# Design review: a minibinder against 14 kDa phosphohistidine phosphatase

The target was 14 kDa phosphohistidine phosphatase.

Target sequence: MSLSAVQDVEVAHDATYKYVLVRVHAQGGAAHKDVVRGFPSAEFHADVYDKLSAEVESLGLDCECLGGGRIQHDSATKTIKVYGHSVGFGKADHSVTTEKLKAKYPDYTITHSDEGY

Starting binder sequence: HPLTGAERAQRRLRRRLRRQEQTPYFQEAARRYREAGRRFSTEEGIAEAAGITEDDLRELLRILRELEQQ

Here is the predicted structure of the unmutated complex.
């Protein structure tokens, strides 16, 4: 299975929720891509990561969490805010996440913040 | 003999925990938690004194519990 089987962005609408930035590695090679995942029912960042990790493993691929944070999505104002961190996984590079979100939501105003210990 | 689904999940968990224990955010949150825990006994009091959210405290406590089970 190839990296293209893993979507670049899978996030929810109209909620504030935990997200993770995850690096997915190509089978047998040095190639990789970074993907964004978040959903409101996740109590912990590990819930978001473990769901994706199980999917990626079923495809015969490997992945690693590059960090986490939160996404605040508002379709009424067409805005997304990317901020915070994961205690366990650390702070994701929110600029990477922002670029990926802009590709999926080109008409949105998307911002990020790197504050927090 | 190949790993079961449960055995693969346990290996993923151990790998995750090893990485989490080494992150600067975990180490700082744990340090703050231990210091605040000397002074306060409620989650709200500990989180306020540690300067972390109650949500972050709950994530920290889950990781600490999982580490103890290894």
């Amino acid at each position: 299975m190839s990296l293209s089987a893993v979507q670049d962005v899978e996030v929810a609408h109209d909620a504030t929720y935990k997200y993770v930035l995850v690096r997915v590695h190509a089978q047998g090679g040095a190639a990789h891509k970074d993907v964004v995942r978040g959903f409101p029912s996740a109590e912990f960042h590990a819930d978001v990561y473990d769901k994706l990790s199980a999917e990626v493993e079923s495809l015969g691929l490997d992945c690693e969490c590059l960090g986490g944070g939160r996404i605040q999505h508002d379709s009424a104002t067409k805005t997304i805010k990317v901020y915070g961190h994961s205690v366990g996984f650390g702070k994701a590079d929110h600029s990477v996440t922002t670029e990926k979100l802009k590709a999926k939501y080109p008409d949105y105003t998307i911002t990020h913040s790197d504050e927090g210990y | 003999h190949p790993l079961t689904g449960a055995e693969r999940a346990q290996r993923r968990l151990r790998r995750r925990l090893r990485r989490q224990e080494q992150t600067p955010y975990f180490q700082e949150a744990a340090r703050r938690y231990r210091e605040a825990g000397r002074r306060f006994s409620t989650e709200e009091g500990i989180a306020e004194a540690a300067g972390i959210t109650e949500d972050d405290l709950r994530e920290l406590l889950r990781i600490l519990r999982e580490l103890e089970q290894q």

Nothing was measured at the bench; all structures and effects on binding are a model's predictions.

## 1. Positions 29 and 59

Mutating alanine 29 to leucine and glutamate 59 to valine was predicted to make binding far worse than in the starting design. Ala29, in helix 2, had rested against target Tyr117. Glu59, in helix 4, had formed a salt bridge with target Lys18, packed against Phe44 and hydrogen-bonded to His45. The variant could not be placed reliably. Valine cannot make those polar contacts, although the bulkier leucine may also have contributed.

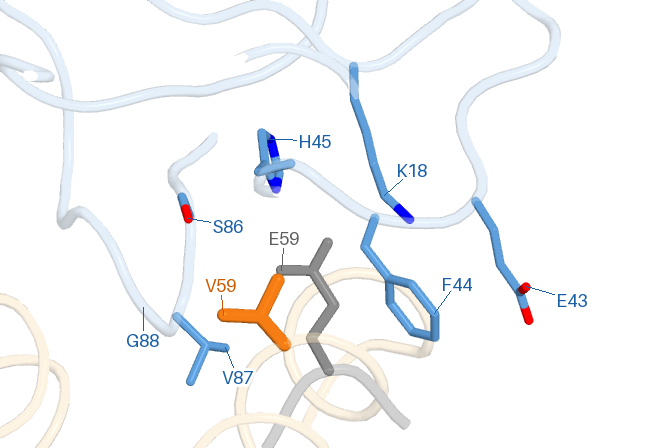
Glutamate 59 to valine on the earlier pose, with the old side chain gray, the new one orange and target residues, including Lys18, Phe44 and His45, blue. Dashes in these pictures mark polar contacts in a single prediction; the description keeps to bonds found in a majority of the models.

## 2. Positions 8 and 25

The calculation strongly disfavored arginine 8 to alanine with tyrosine 25 to threonine. Arg8, in helix 1, had paired with target Glu57, while Tyr25, in helix 2, had covered target His85, Val87, Gly90, Lys91 and Tyr117. No dependable pose emerged, perhaps because both replacements were too short to reach those partners.

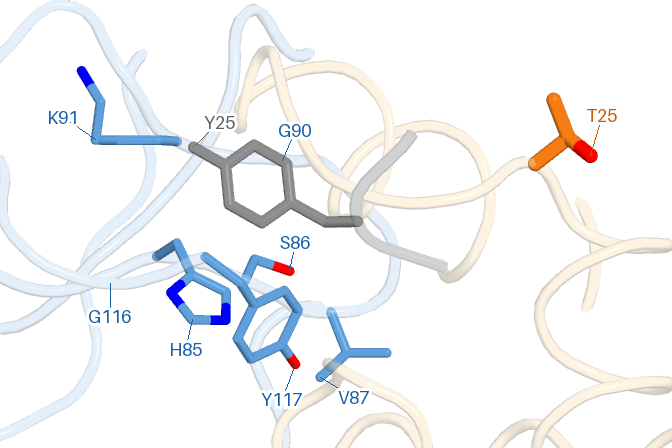
Tyrosine 25 to threonine, overlaid on the earlier pose beside target His85, Val87 and Tyr117.

## 3. Positions 12 and 20

Arginine 12 to glycine with glutamine 20 to methionine, both in helix 1, was expected to reduce affinity sharply. Arg12 had made a salt bridge with target Glu57, and Gln20 had lain against target Gly88. The new pose was uncertain. Glycine removes the charge and tends to loosen helices, but its effect could not be separated from methionine's.

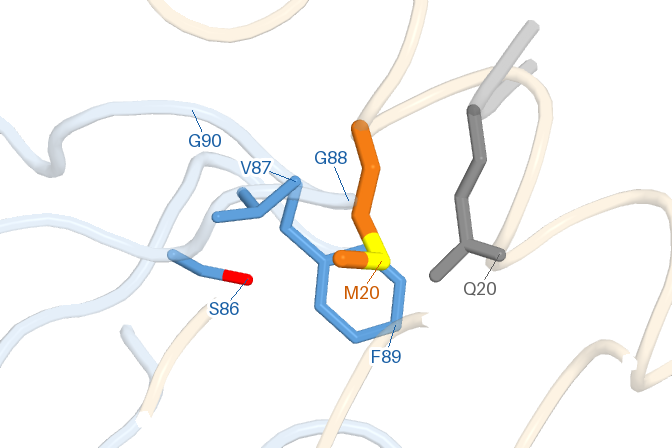
Glutamine 20 to methionine, overlaid on the earlier pose near target Gly88 and Phe89.

## 4. Position 19

With arginine 19 to lysine, the design was predicted to bind better. This helix 1 residue kept its salt bridge with target Glu64 but gave up a hydrogen bond to the backbone of target Cys65. Binder Arg12 gained packing on target Ser53, and binder Arg16 on target Tyr49 and Asp50, while some contact with target Val87 and Tyr117 disappeared. The smaller side chain may have let helix 1 settle closer. This variant became the best design so far.

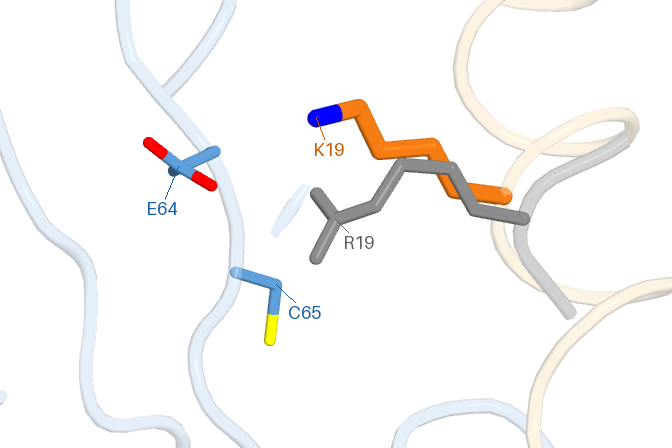
Arginine 19 to lysine, with target Glu64 and Cys65.

## 5. Positions 59 and 63

Glutamate 59 to lysine plus isoleucine 63 to threonine, both in helix 4, was heavily disfavored by the calculation. Glu59 had engaged target Lys18, Phe44 and His45, whereas Ile63 had only grazed target Gly88. The model found no convincing complex. Placing a positive charge near target Lys18 seemed the likelier cause, though neither mutation was tried alone.

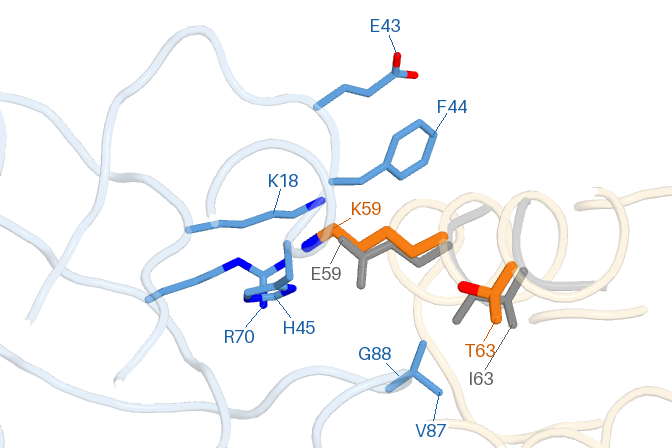
Glutamate 59 to lysine and isoleucine 63 to threonine on the earlier pose, with target Lys18, His45 and Gly88.

## 6. Positions 25 and 55

A variant combining tyrosine 25 to tryptophan and aspartate 55 to tryptophan was predicted to bind much worse. Tyr25 had packed along the target loop from His85 to Lys91, and Asp55, in helix 4, had formed salt bridges with target Lys18 and Arg70. The large indole rings may have crowded these sites, but there was no reliable pose to confirm it.

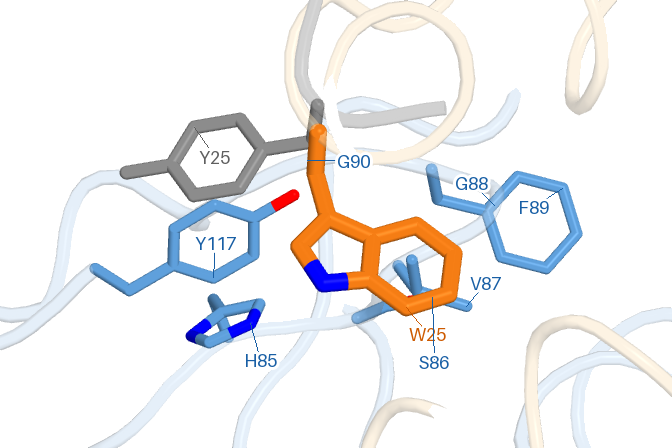
Tyrosine 25 to tryptophan, superimposed on the earlier pose by target His85, Val87 and Gly90.

## 7. Position 20

Glutamine 20 to valine was expected to reduce affinity greatly. Glutamine had touched target Gly88 and Phe89; valine reached only Gly88. Further along helix 1, Arg8 lost packing on target Glu57, and Arg12 on target Ser53 and Ala54, although binder Ile52 regained target Tyr117. A short side chain branching close to the backbone probably disturbed how the helix sat.

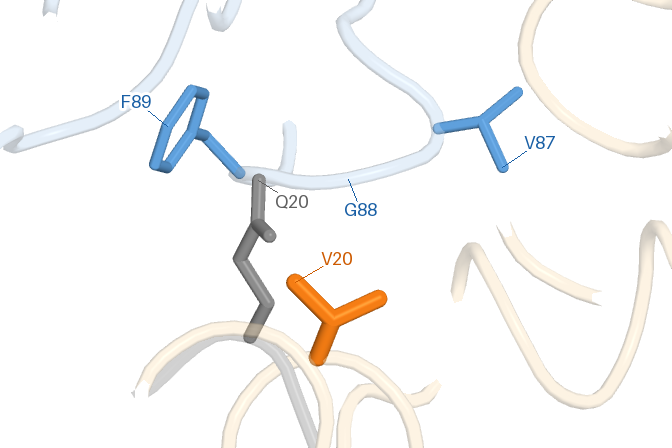
Glutamine 20 to valine, with target Val87, Gly88 and Phe89.

## 8. Positions 19 and 55

The calculation favored lysine 19 to glutamine together with aspartate 55 to glutamine. Residue 19 traded its salt bridge with target Glu64 for a hydrogen bond to the backbone of target Cys65. Residue 55 lost its salt bridges with target Lys18 and Arg70 and merely brushed the latter, while binder Glu59 gained packing on target Val87.

Those salt bridges were apparently dispensable, perhaps because exposed charges interact nearly as well with water. Neither mutation could be credited alone, and both were carried forward in the best design so far.

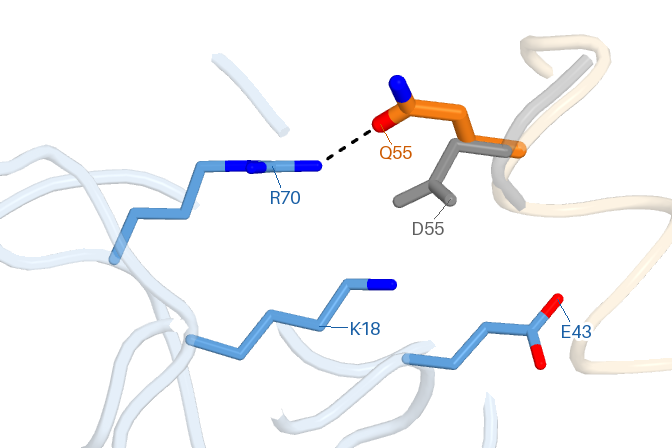
Aspartate 55 to glutamine, with target Lys18, Glu43 and Arg70.

## 9. Position 29

Changing alanine 29 to glycine gave a design predicted to bind far worse. Alanine's light touch on target Val87 vanished. Binder Asp56 and Glu59 also lost their packing on that valine, and binder Thr53 came off target Tyr117. Since the direct contact was so small, added flexibility in helix 2 may have unsettled the neighboring parts of the binder.

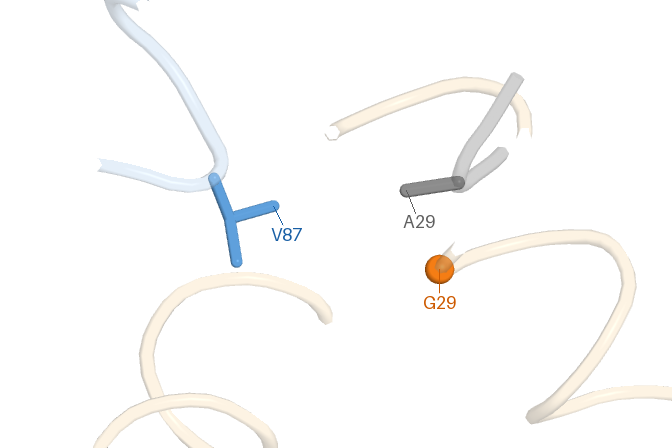
Alanine 29 to glycine, beside target Val87.

## 10. Positions 8 and 20

A large drop in affinity was expected from arginine 8 to leucine with glutamine 20 to isoleucine. Arg8 had leaned on target Glu57, and Gln20 on target Gly88 and Phe89. The variant's placement was doubtful. Isoleucine branches like the valine of variant 7 and may have caused similar trouble, though a cost from leucine remained possible.

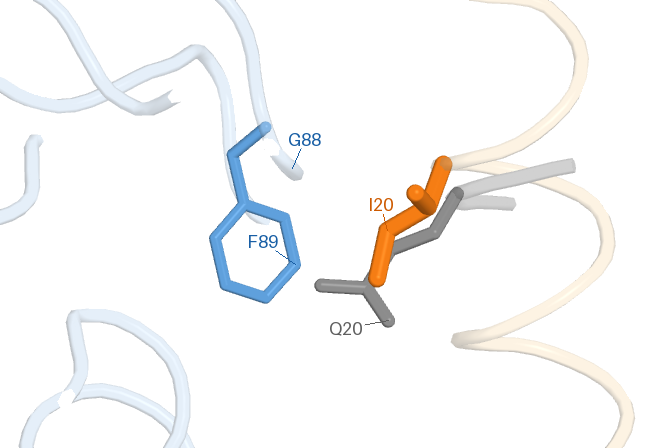
Glutamine 20 to isoleucine, with target Gly88 and Phe89.

## 11. Position 26

Phenylalanine 26 to asparagine was strongly disfavored by the calculation. Phe26, in helix 2, had shared a backbone-to-backbone hydrogen bond with target Val87. Asparagine could in principle keep that bond, so it did not explain why the variant lacked a trustworthy pose. The ring may have supported the binder's own fold, holding the backbone in position.

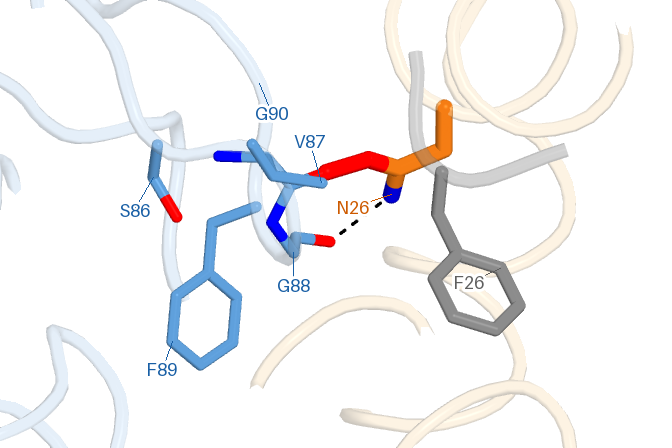
Phenylalanine 26 to asparagine, with target residues Ser86 to Gly90.

## 12. Position 29

The variant carrying alanine 29 to aspartate was predicted to bind much worse. Alanine had sat at the edge of target Val87, and with aspartate no clear binding mode remained. A carboxylate is probably costly beside that nonpolar side chain. Like glycine, aspartate also forms helices less readily than alanine, which could account for both results.

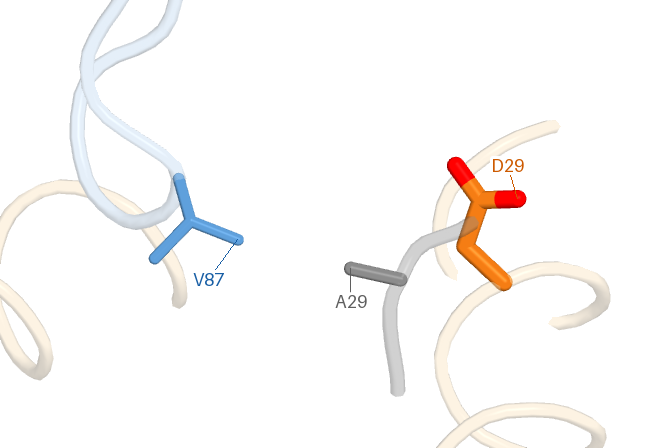
Alanine 29 to aspartate, laid onto the earlier pose next to target Val87.

## 13. Positions 16 and 23

Arginine 16 to isoleucine with threonine 23 to methionine was expected to reduce affinity severely. Arg16, in helix 1, had packed against target Ala46, Tyr49 and Phe89 while forming a salt bridge with Asp50. Thr23, in the following binder loop, had also touched target Phe89. The complex could not be modelled with confidence. Isoleucine lacks arginine's reach and charge, a plausible cause, but methionine's share was unknown.

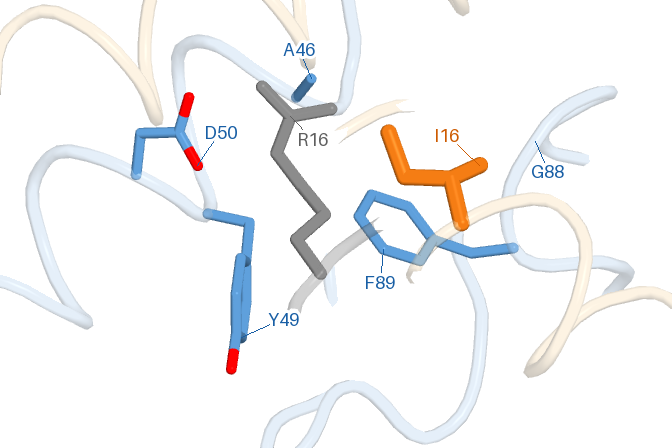
Arginine 16 to isoleucine on the earlier pose, among target Ala46, Tyr49, Asp50 and Phe89.

## 14. Positions 58 and 59

The calculation disfavored arginine 58 to lysine with glutamate 59 to aspartate. Both mutations preserved charge in helix 4, yet residue 58's packing on target Phe44 dwindled. Residue 59 kept target Phe44 but lost Val87 and all contact with His45, including its hydrogen bonds. This suggested that side-chain reach mattered here, beyond charge alone.

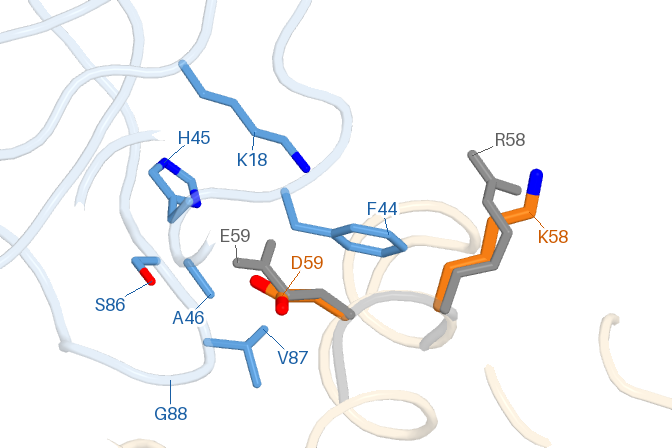
Glutamate 59 to aspartate and arginine 58 to lysine, with target Phe44, His45 and Val87.

## 15. Positions 25 and 56

Tyrosine 25 to methionine with aspartate 56 to methionine was expected to enhance affinity. Both old residues had hydrogen-bonded to target His85. Met25 retained the packing on target His85, Val87 and Gly90, and Met56, in helix 4, extended its position's packing from target Val87 to His85 and Tyr117. Binder Glu59 exchanged hydrogen bonding with target His45 for Ser86, and binder Gln55 gained target Tyr117 as binder Thr53 lost it.

Flexible nonpolar side chains seemed to suit this patch better than the polar pair. The variant, with both methionines, became the best design so far.

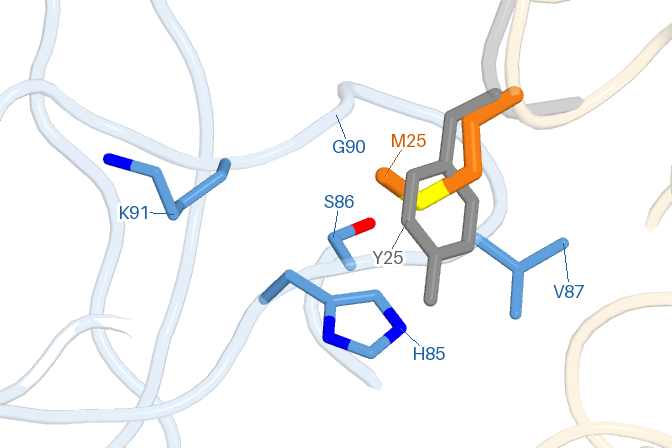
Tyrosine 25 to methionine, with target His85, Val87 and Gly90.

## 16. Position 12

Far worse binding was predicted for arginine 12 to leucine. Arginine had stretched across target Ser53 and Ala54 to a salt bridge with Glu57, and without it the binder had no well-defined pose. Leucine is comfortable in helices, so the loss probably reflected the missing length and positive charge.

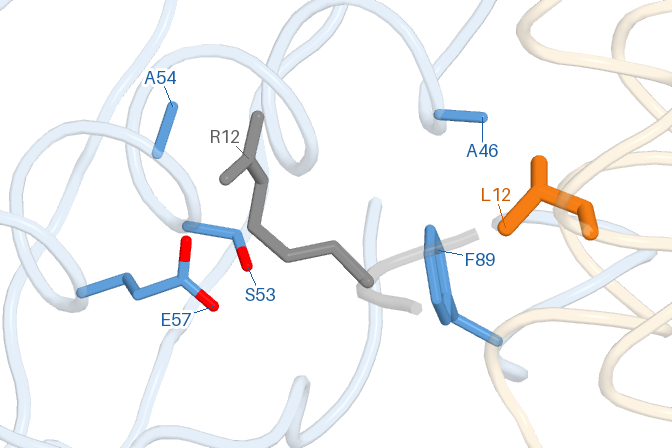
Arginine 12 to leucine, overlaid on the earlier pose facing target Ser53, Ala54 and Glu57.

## 17. Positions 60 and 63

Leucine 60 to tyrosine with isoleucine 63 to asparagine was disfavored by a wide margin in the calculation. These helix 4 residues had only skimmed target Val87 and Gly88, respectively, too little to explain why the variant could not be placed reliably. A bulky ring and a polar amide may have disrupted packing between the binder's helices.

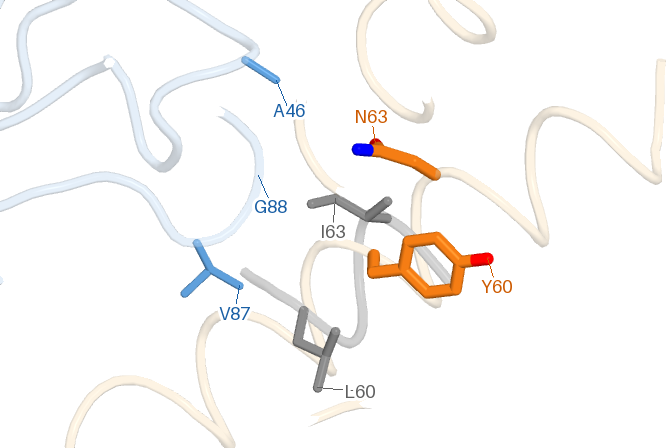
Leucine 60 to tyrosine and isoleucine 63 to asparagine on the earlier pose, near target Ala46, Val87 and Gly88.

## 18. Position 55

Glutamine 55 to valine left predicted affinity essentially unchanged. Valine dropped the hydrogen bond to target Arg70 but still packed against target Tyr117, suggesting that the bond added little or that nonpolar contact made up for it. The best design so far kept glutamine.

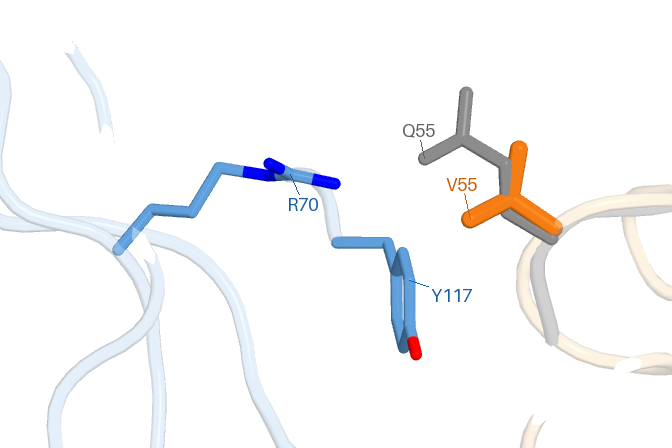
Glutamine 55 to valine, with target Arg70 and Tyr117.

## 19. Positions 23 and 56

With threonine 23 to glutamine and methionine 56 to tryptophan, the design was predicted to bind worse. Residue 23 still touched target Phe89 but lost its packing on target Gly88 and its hydrogen bond to that backbone. Trp56 kept methionine's partners and added a hydrogen bond to target His85, while binder Glu59 regained one to target His45. The weakened loop contact or tryptophan's bulk may have outweighed those gains.

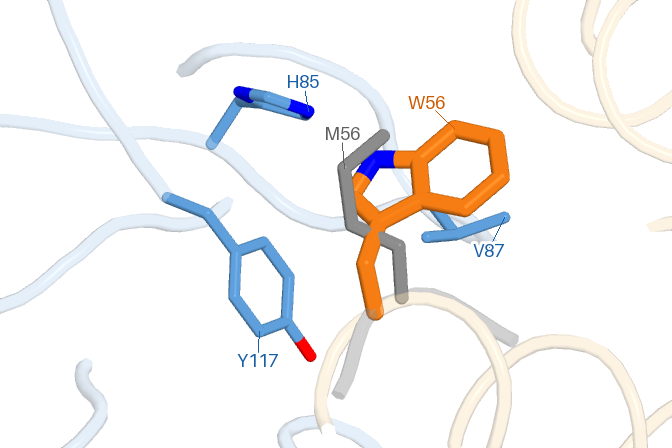
Methionine 56 to tryptophan, with target His85, Val87 and Tyr117.

## The resulting design

Variant 15 was the best overall and was predicted to bind far better than the start, with a confidently modelled interface. Its net mutations were arginine 19 to glutamine, tyrosine 25 to methionine, aspartate 55 to glutamine and aspartate 56 to methionine.

Final sequence: HPLTGAERAQRRLRRRLRQQEQTPMFQEAARRYREAGRRFSTEEGIAEAAGITEQMLRELLRILRELEQQ

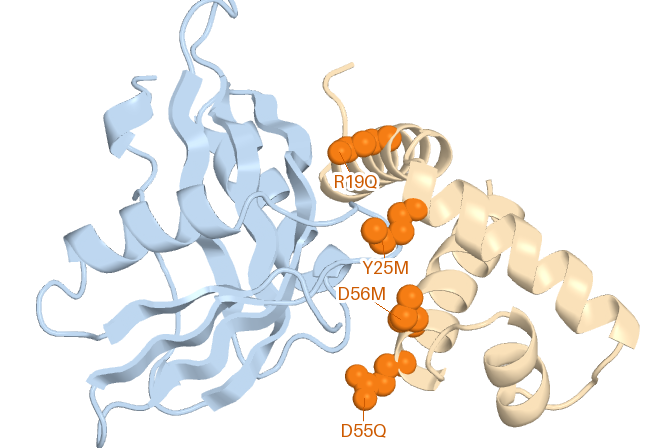
The final complex, with the target pale blue, the binder pale orange and side chains that differ from the start as orange spheres.

## What this target wants from a binder

The predictions favored long, positive side chains on helix 1, especially Arg12 facing target Glu57 and probably Arg16 facing target Asp50. Binder Arg8 and Arg11 also met target Glu57. Position 19 needed no charge, since glutamine could bond to the target backbone.

Around the target loop from His85 to Gly90, they favored flexible packing from binder Met25 and Met56, with Gln20 alongside and Thr23 and Phe26 hydrogen-bonding to the loop's backbone. On helix 4, Glu59 reached target Phe44, Ser86 to Gly88 and Tyr117, and Arg62 paired with target Asp47. Every variant replacing Glu59 was disfavored, though each carried a second mutation. Binder position 55 accepted glutamine or valine.

The calculations argued against leucine at binder position 12, β-branched residues at 20, asparagine at 26, and glycine or aspartate in place of Ala29. Paired mutations also cautioned against tryptophan at 25, 55 or 56 and against replacing Leu60 and Ile63 with more polar residues. Even positions with little target contact were often predicted to be costly to change.